Q: The target is a histidine kinase from Kribbella, with the sequence: MDAYREAQRLYAQAMLSTASGQDRIAELEQTVQRIGELVPTAAPGDRAAVLLMNSSLVELIAGESR

The starting minibinder is: MKLITIDEVVDFIKSQGYEQVLENESGDFIPFVKKGKQLFTLATEYEGQKYLIFAFKSPNKVAKLVVKLNDEDKVDFDEVKEFVKSQ

A: All the structures and outcomes here are computed predictions, and none has been checked by experiment.

Q: Binder Val62, on strand 5, rests against the target's Glu59 and Leu60. Would skipping V62M mean missing a better binder?

A: No, predicted binding declines. Met62 keeps Leu60 but loses Glu59, and new contacts elsewhere with target Tyr4 and Gln8 don't compensate. Compact, branched valine may fit better here.

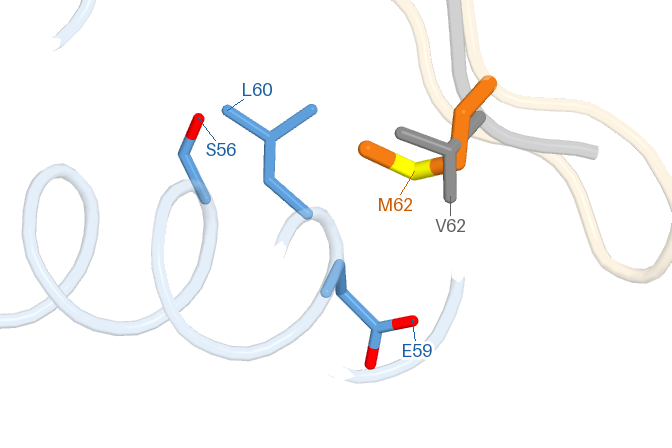
V62M, with the old side chain in gray, the new one in orange and target Ser56, Glu59 and Leu60 in blue. Each close-up shows one of several predicted models, with close polar atoms joined by dashes; some don't hold up in repeat predictions, and the text doesn't count them.

Q: Binder Phe40, on strand 3, contacts target Leu52 and Ser56. Is binding worse or better with F40N?

A: Neither; it is predicted to be about the same, so Phe40 stays. Asn40 only grazes target Tyr11, Leu52 and Ser56, and the contacts don't explain why losing the ring is tolerated.

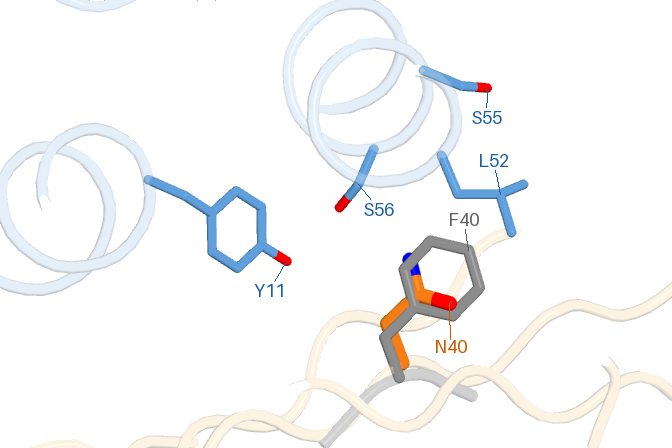
F40N beside target Tyr11, Leu52, Ser55 and Ser56.

Q: Asp28, in a binder loop, forms a salt bridge with target Arg5. What's the effect of D28L?

A: Negative, by prediction. The model can't place this design reliably, so its contacts are unknown. Leucine has no charge to pair with arginine, which is a plausible cause.

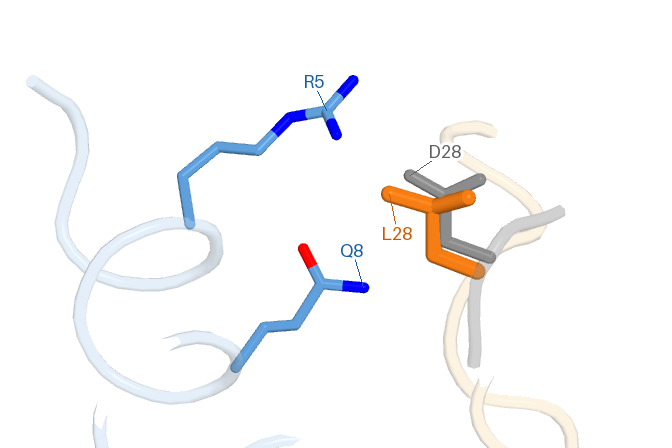
D28L with target Arg5 and Gln8.

Q: Binder Lys57, on strand 4, lies against target Glu59. Does K57S weaken binding, as my colleague thinks?

A: No, predicted binding is stronger, and this design becomes the template for further mutations. Ser57 still touches Glu59. The contacts don't account for the gain, though the lysine makes no modelled salt bridge, so its charge may contribute little.

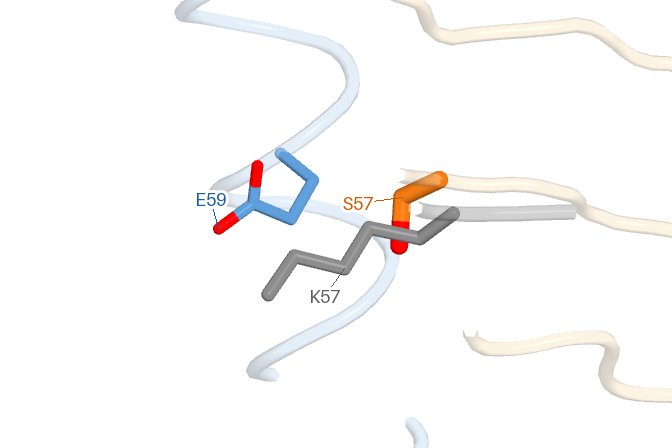
K57S next to target Glu59.

Q: Ile6, in the binder's first helix, has no consistent target contact. Does I6V make a better binder?

A: No, it is predicted to be much the same, and the template stands. Val6 also stays clear of the target, and a new hydrogen bond from binder Asn24 to target Tyr4 brings no evident benefit.

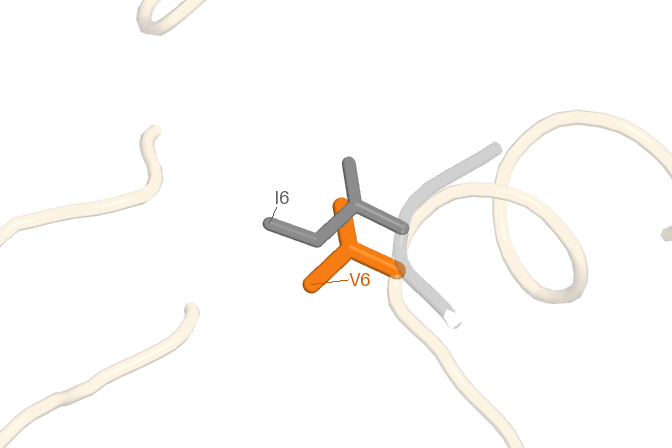
I6V, with no target residue close enough to draw.

Q: Asn60, in a binder loop, also lacks a lasting contact. If I leave out N60K, do I miss a better binder?

A: No, computed binding is about equal. Lys60 finds no steady partner either, which probably makes the added charge unimportant.

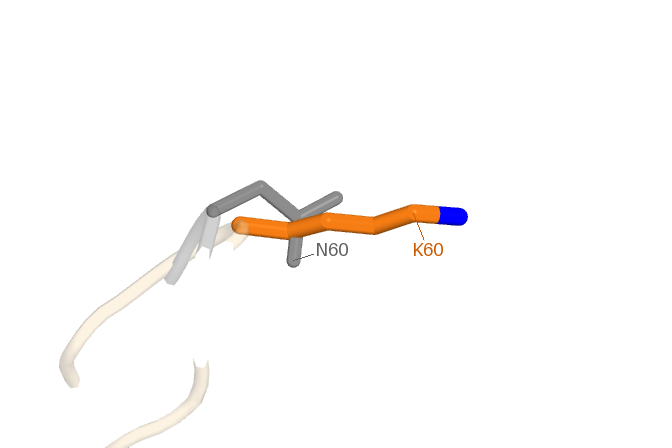
N60K, with no target residue near enough to show.

Q: Binder Lys61, on strand 5, just brushes target Arg66. Is binding worse or better with K61L?

A: Neither, by prediction, so Lys61 remains. Leu61 has no stable target contact. The two positive charges presumably meet too glancingly for removing one to help.

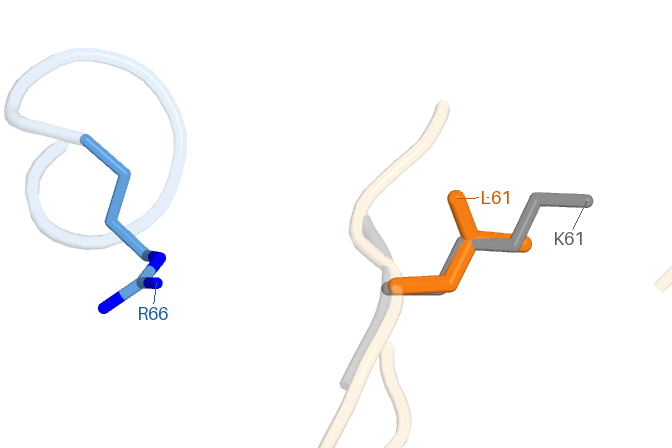
K61L and target Arg66.

Q: Glu25, in a binder loop, has no regular partner on the target. What's the effect of E25N?

A: Neutral, in the model, and it isn't carried forward. Asn25 skims target Tyr4 and Ala49, probably too lightly to matter.

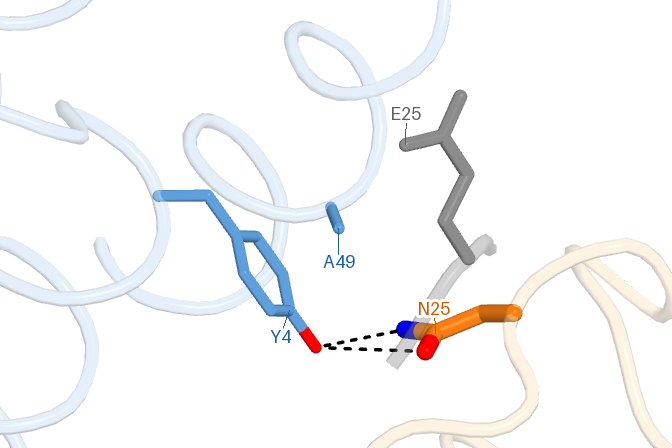
E25N near target Tyr4 and Ala49, with the old binder laid onto the new pose.

Q: Binder Leu22, on strand 1, sits against target Ala48, Ala49 and Leu52. My colleague expects L22F to bind more poorly than the template. Do you agree?

A: No, it is predicted to bind more strongly, and L22F joins K57S in the template. Phe22 covers Ala48 and Leu52, where a broad ring may suit the nonpolar helix surface.

Other shifts could contribute too. Binder Asn24 and Asp28 gain hydrogen bonds to target Tyr4, although binder Phe29 leaves target Met53, and binder Leu42 and Thr44 leave target Ala12.

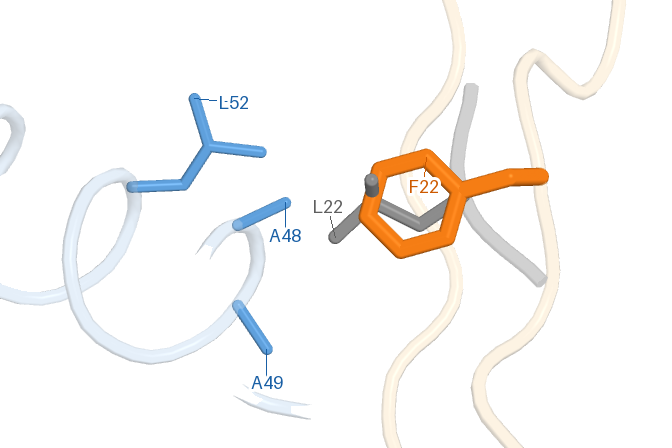
L22F with target Ala48, Ala49 and Leu52.

Q: Binder Thr44, on strand 3, now touches target Gln8 and hydrogen-bonds to it. Does T44V improve the binder?

A: No, predicted binding is comparable, so Thr44 stays. The similarly shaped valine gives up the hydrogen bond but contacts both Gln8 and Ala12 on the target, perhaps an even trade.

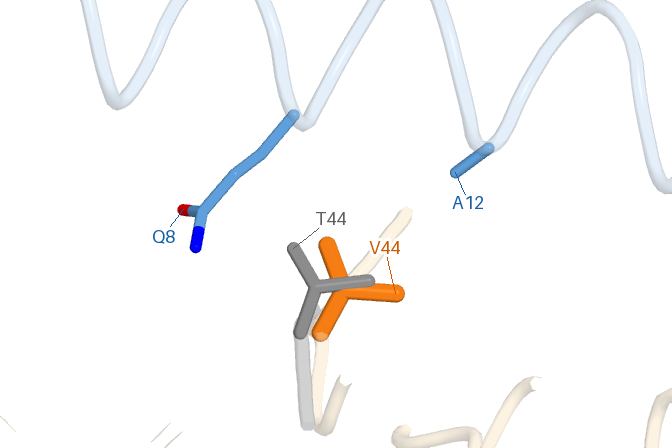
T44V beside target Gln8 and Ala12.

Q: Binder Pro31, on strand 2, meets target Leu52. Would passing over P31Y mean missing a better binder?

A: Yes, keep it; predicted binding improves, and it enters the template. Tyr31 also meets Leu52, while binder Phe22 shifts from Leu52 to target Ala49. The larger side chain may cover the leucine more fully, letting the two rings share this patch.

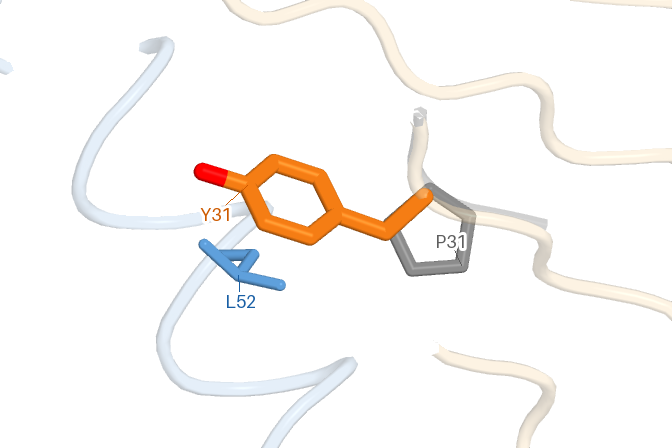
P31Y against target Leu52.

Q: That leaves binder Phe22 on target Ala48 and Ala49. Is binding worse or better with F22N?

A: Worse, the model predicts. Asn22 touches target Leu52 instead of the alanines, and a small polar amide probably suits that surface less well. Despite some new contacts elsewhere, binder Phe40 also loses target Tyr11 and Met53, and binder Asn24 loses its hydrogen bond to target Asp46.

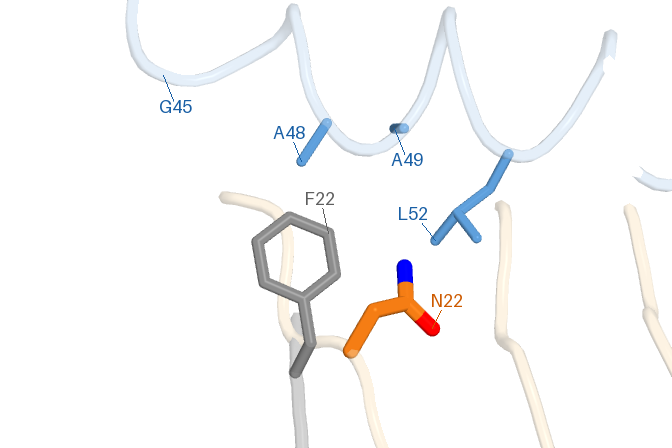
F22N with target Gly45, Ala48, Ala49 and Leu52.

Q: Binder Phe29, on strand 2, leans on target Ala49 and Leu52. What does F29I do to binding?

A: Little, by prediction, so the template is unchanged. Ile29 keeps Ala49 and swaps Leu52 for target Tyr4 and Met53, while binder Phe22 picks up Leu52. The nonpolar contacts seem to redistribute without a net gain.

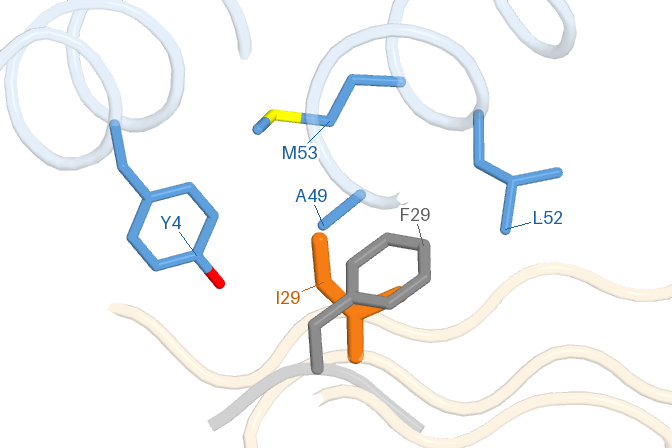
F29I among target Tyr4, Ala49, Leu52 and Met53.

Q: Back to binder Phe22, on target Ala48 and Ala49. Is it true, as my colleague suspects, that F22D binds more poorly than the template?

A: Yes, the prediction agrees. Asp22 scarcely reaches Ala48, and binder Ile53 loses target Met15. As with asparagine, reduced nonpolar coverage is the likely cost, and the alanines offer nothing to balance a charge.

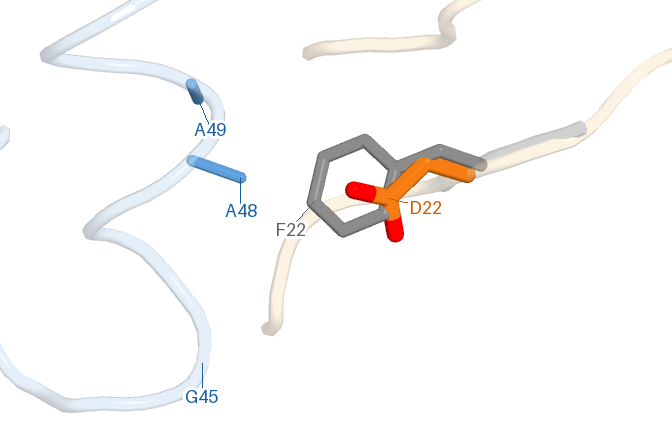
F22D near target Gly45, Ala48 and Ala49.

Q: Binder Asp28 now rests on target Tyr4, hydrogen-bonds to Tyr4 and Gln8, and keeps its salt bridge with Arg5. Does D28A make a better binder?

A: No, it is predicted to make a far worse one. Ala28 only brushes Tyr4 and Gln8, with the salt bridge and both hydrogen bonds gone. Hydrogen bonds from binder Asn24 to target Tyr4 and from binder Tyr46 to target Gln13 also disappear. Together with D28L, this suggests that the carboxylate anchors the loop.

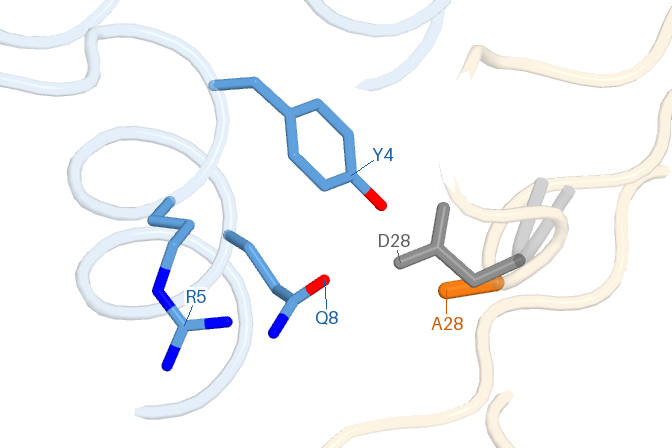
D28A with target Tyr4, Arg5 and Gln8.

Q: Binder Lys64, on strand 5, touches target Met15 and hydrogen-bonds to its backbone, but sits near the target's positively charged Arg24. If I drop K64H, do I miss a better binder?

A: No, it is expected to bind about the same, and Lys64 stays. His64 still touches Met15, without the hydrogen bond or the like-charge pairing. Those two changes may cancel.

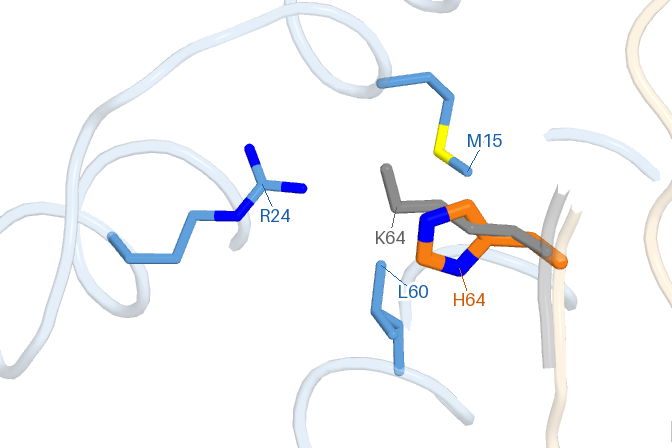
K64H beside target Met15, Arg24 and Leu60.

Q: Which design comes out best overall?

A: L22F/P31Y/K57S, which has a confidently modelled interface and is predicted to bind far better than the start. Its sequence is: MKLITIDEVVDFIKSQGYEQVFENESGDFIYFVKKGKQLFTLATEYEGQKYLIFAFSSPNKVAKLVVKLNDEDKVDFDEVKEFVKSQ

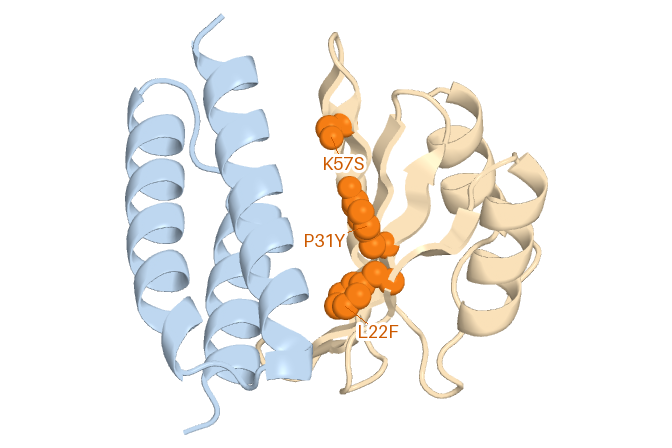
The whole final complex, with the target in pale blue, the binder in pale orange and the L22F/P31Y/K57S side chains as orange spheres.

Q: So what does this target want from a binder?

A: The predictions favor aspartate at binder position 28, where it engages target Tyr4, Arg5 and Gln8. They also favor aromatic rings at binder positions 22 and 31, over the nonpolar patch of target Ala48, Ala49 and Leu52. Near target Glu59, they prefer the smaller side chains tried: serine over lysine at binder position 57, and valine over methionine at 62.

Binder positions 29, 40, 44 and 64 belong to the interface, but each tolerates the one replacement tried. The binder's Leu42, Tyr46, Tyr51, Ile53 and Val66 line the target helix from Gln8 to Leu16, though no mutation tests their importance. Changes at positions with little target contact make no clear difference.

Above all, the predictions argue against a small polar or acidic residue at binder position 22, and against trading Asp28 for a nonpolar side chain.